# Designing a nanobody against a Holdemanella DUF6291 protein

Our target was the DUF6291 domain-containing protein from Holdemanella.

Target sequence: MVDNSKPKTQKIGMVVYFDWIDTLDSLSDKQSSDLMKHILKYGKSLYEGTEIAPPSDPFVKLAFQTMKGQLDRDYQKWLNKCEQNKRNIMKRYNKDESNFDPLNP

Starting nanobody, numbered sequentially along the chain: QVQLVESGGGLVQAGDSLRLSCAASGRTSSIKIVAWFRQAPGKEREFVAAIFWKAGLTYYADSVRGRFTISKDNAKNTVNLRMNSLKSEDTAIYYCAADVRPRDIPGNSEEVYDYWGQGTQVTVSS

Predicted complex (target, then binder):
Amino acid sequence: MVDNSKPKTQKIGMVVYFDWIDTLDSLSDKQSSDLMKHILKYGKSLYEGTEIAPPSDPFVKLAFQTMKGQLDRDYQKWLNKCEQNKRNIMKRYNKDESNFDPLNP
Amino acid sequence: QVQLVESGGGLVQAGDSLRLSCAASGRTSSIKIVAWFRQAPGKEREFVAAIFWKAGLTYYADSVRGRFTISKDNAKNTVNLRMNSLKSEDTAIYYCAADVRPRDIPGNSEEVYDYWGQGTQVTVSS
């Protein structure tokens, strides 16, 4: 069944943050790779409405938790913007409809 | 290349607080993670807490979460372990350890850490 509550056009990118550098530098190359892959998958999962398992490595999981907060906030800002755009479109349609005169069509 | 010196151990009563310090010297800019481990008599050495040197993220073993606090004094290149609500089970030699080249091994494993201090004894009497 198609979920009509979601736009067809999906977000194709995400913001990354400079304050991640110190955290990534504290991890091994493998841990950093795993973390960055998880960040991308998690970010995508928010916009697709899907779930993913958390990282198993405790230090990767710890690092991700701080980054998750940033990603969740960015997703919420995107949702709020989408809702504002819908309201702006509906205001235009309602204004156009209120100008309609049923006695003089 | 990195030297670690623990201090602050001693004899205390159950319920007391104690603060351990780990002074780092040498090539401290290479440090990535500092951790505390402890070894009770007749037991294997176990992970206590870790702090990311630059990022400041902290991680705790379940047995000490909520009672112990790890922190870093950037000005003095010192990592502190504040131990509150001490129990007789906390009696151990406490070791400070530093990771300068991260490995693909969980960071709560002692195998990650390249440099170790000499240890400081903490004894909690009832």
């Amino acid at each position: 069944m198609v979920d009509n509550s979601k736009p067809k056009t999906q977000k194709i990118g995400m913001v990354v943050y400079f304050d991640w550098i110190d955290t990534l530098d504290s991890l091994s190359d493998k841990q950093s790779s795993d973390l960055m892959k998880h960040i991308l998958k998690y970010g995508k999962s928010l916009y697709e409405g899907t779930e993913i398992a958390p990282p198993s490595d405790p230090f990767v999981k710890l690092a991700f938790q701080t980054m998750k907060g940033q990603l969740d906030r960015d997703y919420q800002k995107w949702l709020n913007k989408c809702e504002q755009n819908k309201r702006n479109i509906m205001k235009r349609y309602n204004k156009d409809e209120s100008n309609f005169d049923p006695l003089n069509p | 290349q990195v030297q670690l010196v623990e201090s602050g151990g001693g004899l205390v009563q159950a319920g007391d607080s104690l603060r351990l310090s780990c002074a780092a010297s040498g090539r401290t800019s290479s440090i990535k993670i500092v951790a505390w481990f402890r070894q009770a008599p007749g037991k294997e050495r176990e992970f206590v807490a870790a702090i990311f040197w630059k990022a400041g993220l902290t991680y705790y073993a379940d047995s000490v979460r909520g009672r112990f606090t790890i922190s870093k004094d950037n000005a003095k290149n010192t990592v502190n372990l504040r131990m509150n609500s001490l129990k007789s089970e906390d009696t151990a030699i406490y070791y400070c350890a530093a990771d300068v080249r991260p490995r693909d091994i969980p960071g709560n494993s002692e195998e990650v850490y390249d440099y170790w201090g000499q240890g400081t004894q903490v004894t909690v009497s009832s």

Every structure and change in binding described here was predicted by computation, and none was observed in an experiment.

## CDR2 and CDR3 along target residues 22 to 31

We began in the binder's CDR3 with P102V/P106I, which came out far behind the starting design in the prediction. P102 had rested against the target's S26, L27 and S28, where a helix gives way to a loop, while P106 only grazed the target's D57. The mutant could not be placed reliably on the target, so we had no new contacts to inspect. Proline restricts the backbone, and removing two may have loosened CDR3, though we could not tell which mattered more.

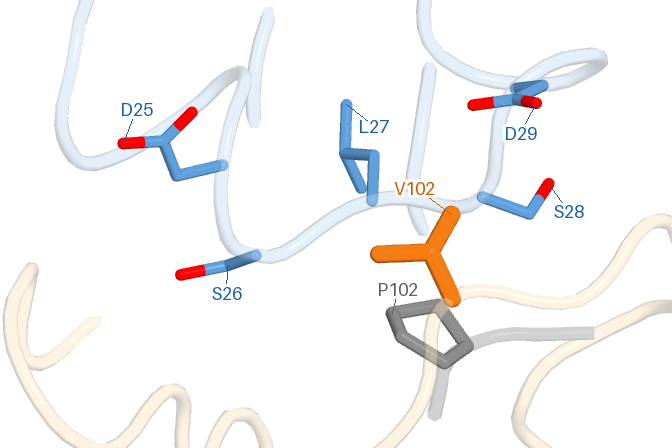
Binder mutation P102V near target S26, L27 and S28, with the old side chain in gray, the new one in orange and the target's residues in blue. Each close-up shows one of several predicted models, with close polar atoms joined by dashes; some don't hold up in repeat predictions, and the text doesn't count them.

Next came F52A in CDR2, and predicted affinity fell sharply. The phenylalanine ring had lain against S26, L27 and F59 of the target, a largely nonpolar patch. With alanine there, no dependable complex emerged. A methyl group fills little of the space a ring occupies, so the likely cost was a hole in the interface.

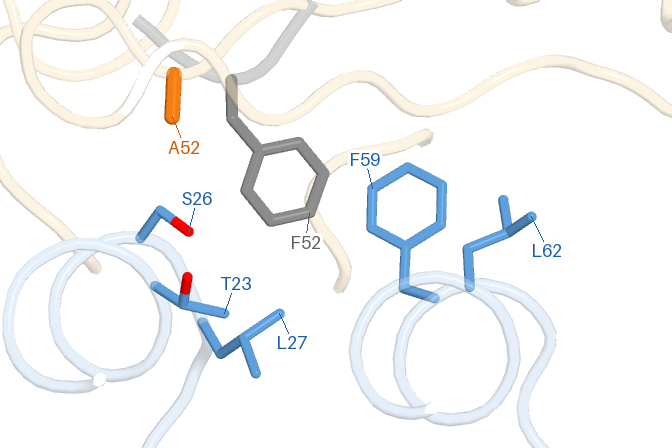
Binder mutation F52A among target T23, S26, L27, F59 and L62.

K54R/R103K was predicted to strengthen binding. At position 54 in CDR2, lysine had simply leaned on the target's D22, whereas arginine kept that contact and added a salt bridge. Arginine reaches farther, and its flat guanidinium group pairs well with a carboxylate. Position 103 only brushed the target's S28 and Q31 with either residue. That made the salt bridge the more plausible explanation, although neither mutation was tested alone. Both were carried forward in the new incumbent, our best design so far.

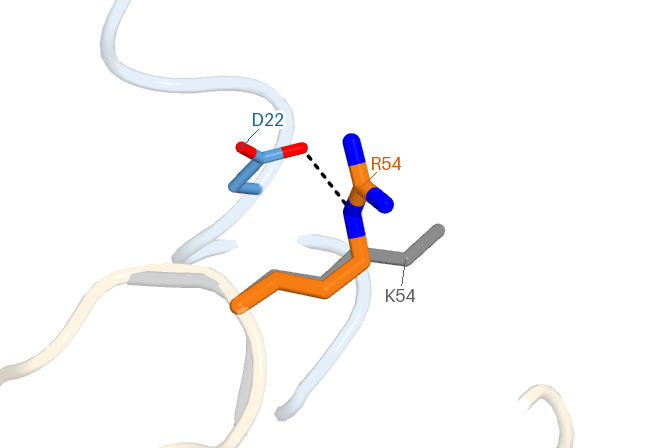
Binder mutation K54R beside target D22.

With F52L/P102W, we got what was expected to be a much weaker binder than that incumbent. Both original residues had touched the target's S26 and L27, with F52 also reaching F59 and P102 reaching S28. The mutant had no clear binding position. One side chain had shrunk while the other grew considerably, and either could have spoiled the fit over their shared patch.

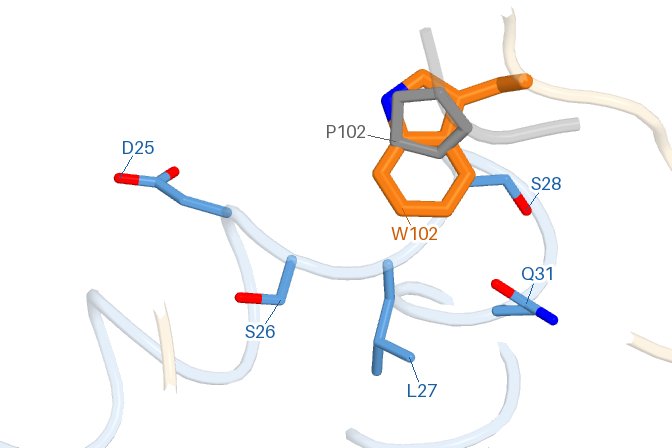
Binder mutation P102W with target S26, L27, S28 and Q31.

K32T/D104H was predicted to bind far more weakly. In the incumbent, K32 of CDR1 lay against the target's S26, while D104 of CDR3 made a hydrogen bond to the target's S28 and rested on K30. The mutant's placement was too uncertain to read contacts from. Threonine may have been too short to stand in for lysine, or histidine a poor substitute for a negative charge beside K30.

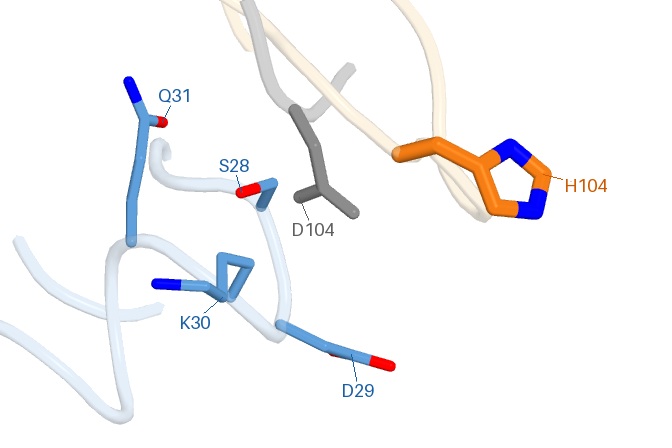
Binder mutation D104H near target S28, D29, K30 and Q31.

Then we had F52V/K103L, which landed far behind in the prediction and gave no trustworthy complex. The binder's K103 had made only glancing contact with the target's S28 and Q31, whereas F52 had covered S26, L27 and F59. Given the alanine result, I suspected that valine was too small for that job, but the loss of charge at 103 could also have contributed.

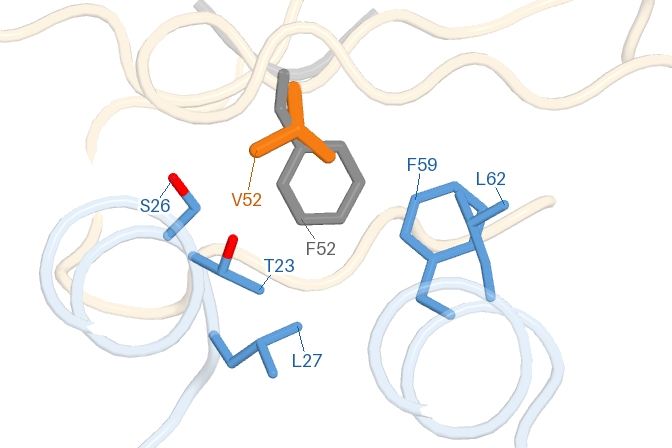
Binder mutation F52V, overlaid on the earlier design's bound position, with target T23, S26, L27, F59 and L62.

## CDR2 against the helix bearing P58, F59 and L62

With the single mutation T58I, predicted affinity rose. Threonine at this CDR2 position had scarcely reached the target's L62, and isoleucine did no more, so the local contacts did not explain the gain. Elsewhere, however, the backbone of the binder's I105 acquired a hydrogen bond to the target's Q31. Isoleucine keeps threonine's branched shape without its hydroxyl, and it may have subtly changed how the nanobody sat. T58I joined K54R/R103K in the incumbent.

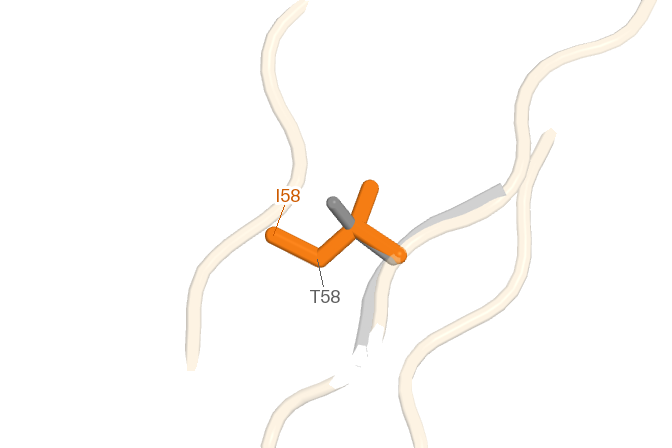
Binder mutation T58I, with no target residue near enough to be drawn.

I58F/Y59M was predicted to weaken binding greatly. Phenylalanine at 58 still only skimmed the target's L62. At binder position 59, methionine kept tyrosine's contacts with the target's P58 and F59 and even added L62, but the hydrogen bond from binder I105 to target Q31 disappeared. So touching more residues was no guarantee of a gain. Perhaps a flexible chain matched the target's two rings less well than a flat tyrosine, or perhaps the bulk at 58 shifted the binder.

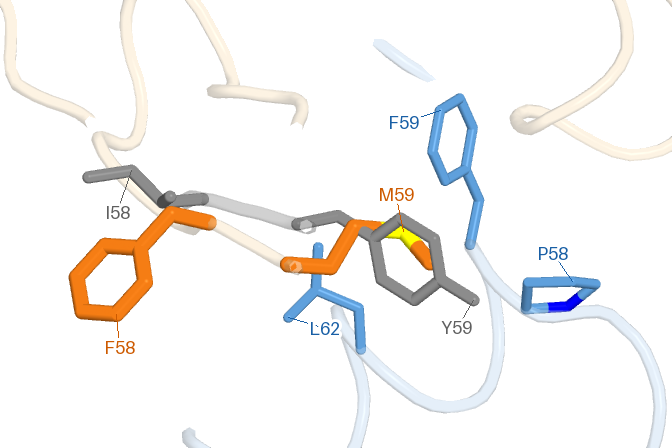
Binder mutations I58F/Y59M near target P58, F59 and L62.

For F52I, predicted affinity fell steeply. The ring's contacts with the target's S26, L27 and F59 gave way to a complex too uncertain to interpret. This mutant taught us something that alanine could not, because isoleucine is sizeable and strongly hydrophobic. Being greasy was apparently not enough, and the site seemed to need the reach and flat face of the ring.

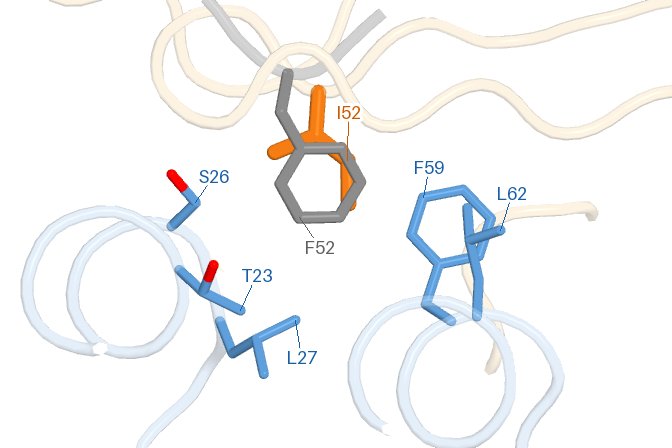
Binder mutation F52I surrounded by target T23, S26, L27, F59 and L62.

Y59F/Y113W was expected to be a far weaker binder. The binder's Y59 had sat against the target's P58 and F59, and Y113 in CDR3 had just reached the edge of that same F59. Both swaps looked conservative, yet no convincing bound arrangement came out. The hydroxyl at 59 may have mattered, or tryptophan may have crowded its neighbours. The contacts did not settle it.

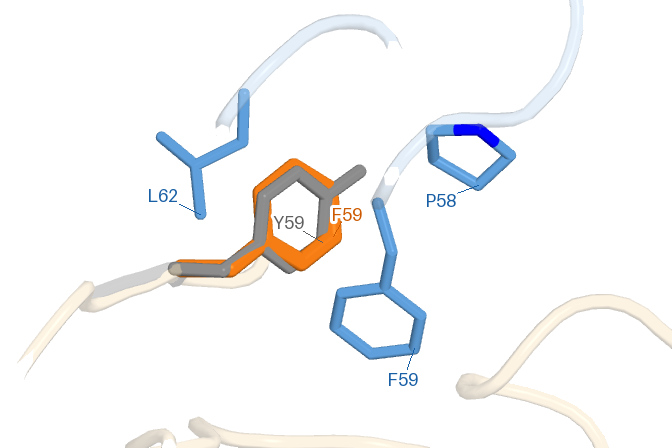
Binder mutation Y59F facing target P58, F59 and L62.

## CDR3 and CDR1 around the L27–S28 loop

The charge reversal D104K came out far behind the incumbent in the prediction. Aspartate had made a hydrogen bond to the target's S28 and lain against K30, whereas lysine hardly met either. The backbone of binder K103 picked up a hydrogen bond to S28, but that of I105 lost its bond to the target's Q31. Repulsion from K30 was a natural reading. A preference for a short, acidic side chain would also fit the earlier mutant carrying histidine here.

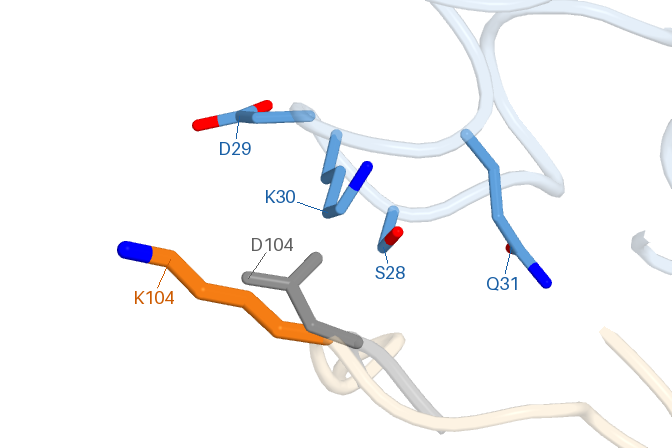
Binder mutation D104K alongside target S28, D29, K30 and Q31.

G107R, also in CDR3, was predicted to bind much more weakly. Glycine had only brushed the target's F59. Arginine settled against it and formed hydrogen bonds to the target's Q31 and the backbone of S26, so the contacts alone would have pointed us the other way. Glycine can adopt backbone angles that strain other residues, and tucking a charge into an interface means stripping away water. Either cost might have outweighed the new bonds.

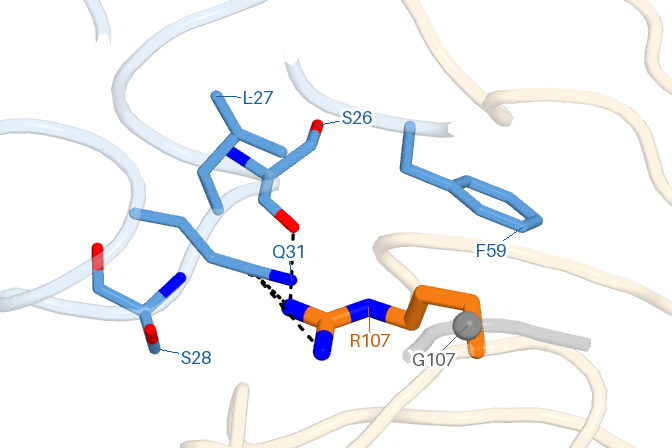
Binder mutation G107R with target S26, L27, S28, Q31 and F59.

K32R/I105L brought a large fall in predicted affinity. Arginine kept lysine's contact with the target's S26 and added hydrogen bonds to the backbone of D25 and L27. Meanwhile, leucine at 105 lost the backbone hydrogen bond to the target's Q31, leaving only faint contact with Q31 and D57, and binder P102 came away from S26 and L27. It looked as though CDR1 had gained at the expense of CDR3, though either mutation could have caused the shift.

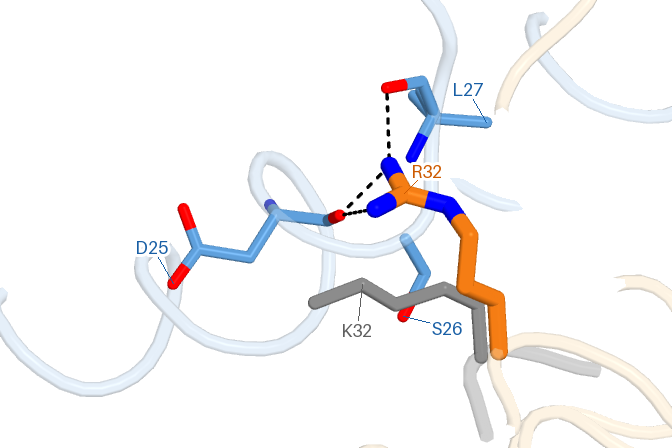
Binder mutation K32R next to target D25, S26 and L27.

## CDR3 and CDR2 around the target's F59

D99L/N108V came out ahead in the prediction. Asparagine at 108 had only grazed the target's P58 and F59, while valine nestled against both. Those two residues offer a polar side chain little to bond with, so a compact hydrocarbon plausibly suited them better. Position 99 had no consistent target contact before or after, although leucine could have helped by shaping CDR3 from within. Both mutations passed into the incumbent.

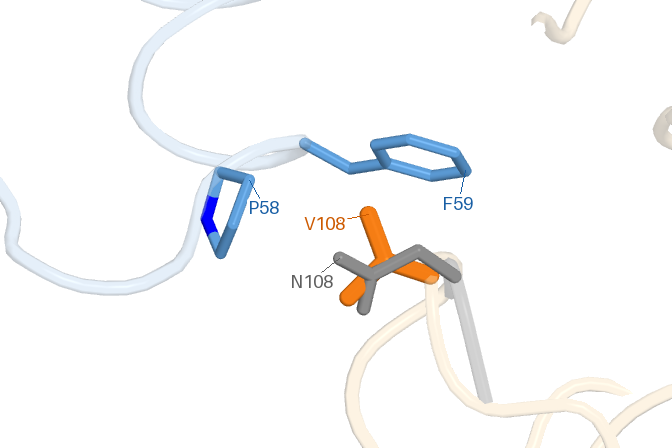
Binder mutation N108V beside target P58 and F59.

On that background, Y59N was predicted to weaken binding. Tyrosine had spanned the target's P58 and F59, and the shorter asparagine held on to F59 alone. The setback was clear, though milder than those of the double mutants involving this position. It suggested that the broad tyrosine side chain was useful for covering both target rings.

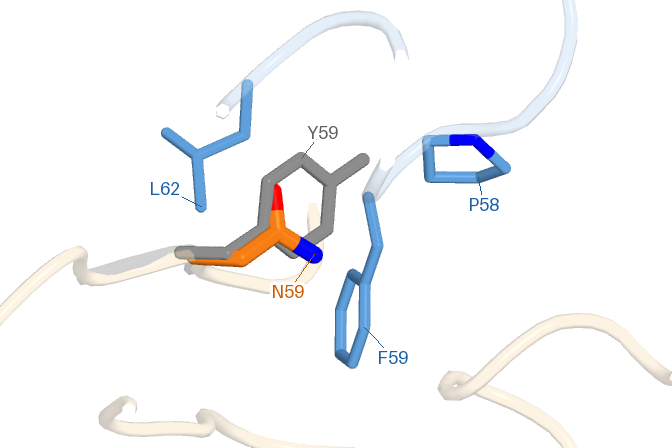
Binder mutation Y59N opposite target P58, F59 and L62.

F52L/Y59F was expected to be a much weaker binder than the incumbent. By then F52 touched the target's S26, L27, F59 and L62, and leucine retained only S26 and F59. Phenylalanine at binder position 59 kept the target's P58 and F59 and added L62, while binder I105 again lost its hydrogen bond to target Q31. The reduced coverage at 52 agreed with the other replacements there, but we could not exclude a cost from losing the tyrosine hydroxyl.

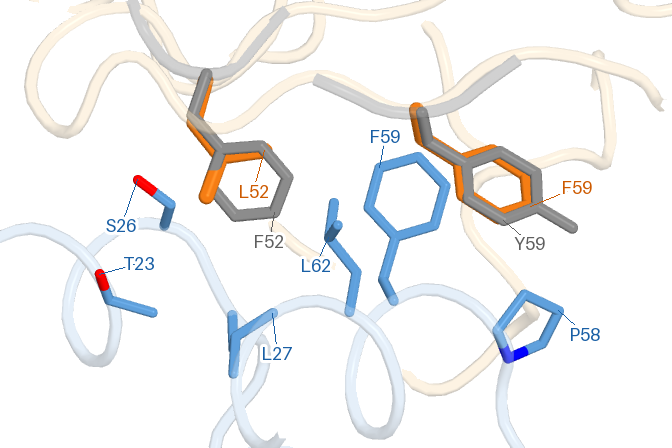
Binder mutations F52L/Y59F with target S26, L27, P58, F59 and L62.

## The interface as a whole

The best design overall carried K54R/T58I/D99L/R103K/N108V. It was predicted to bind far more tightly than the starting nanobody, and its interface was modelled with confidence.

Final sequence: QVQLVESGGGLVQAGDSLRLSCAASGRTSSIKIVAWFRQAPGKEREFVAAIFWRAGLIYYADSVRGRFTISKDNAKNTVNLRMNSLKSEDTAIYYCAALVRPKDIPGVSEEVYDYWGQGTQVTVSS

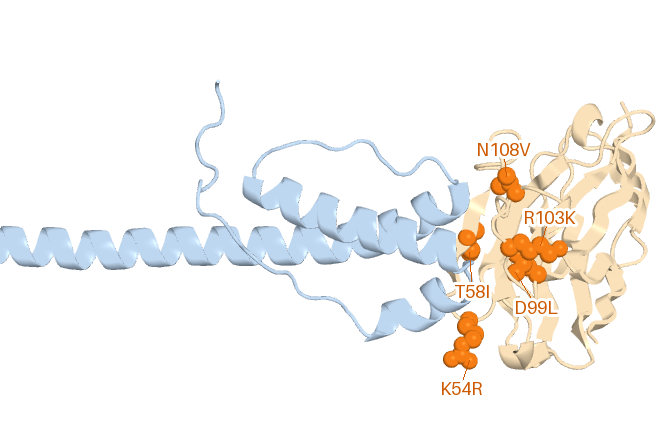
The whole final complex, with the target in pale blue, the binder in pale orange and the side chains that differ from the start as orange spheres.

So what did this target want from a binder? The predictions favored a nonpolar cradle around the target's F59, built from the binder's I33, F47, A50, F52, Y59 and V108, with L57 covering the target's L62 and A63. Phenylalanine at 52 was the clearest preference, since every mutant lacking it fell far behind. Tyrosine was favored at 59 and isoleucine just off the interface at 58. A small hydrophobic residue was favored at 108, at least together with leucine at 99.

Around that centre, the predictions favored particular polar partners: arginine at 54 to pair with the target's D22, introduced together with lysine at 103, and aspartate at 104 beside the target's S28 and K30. They also favored a CDR3 that kept its prolines and G107, with P102 seated on the target's S26 to S28 and the I105 backbone bonded to Q31.

The things to avoid, by these predictions, were a smaller aliphatic side chain at 52, a short polar one at 59, a positive charge at 104 and a long, charged residue at 107. New contacts did not pay when they came with the loss of those that CDR3 already made.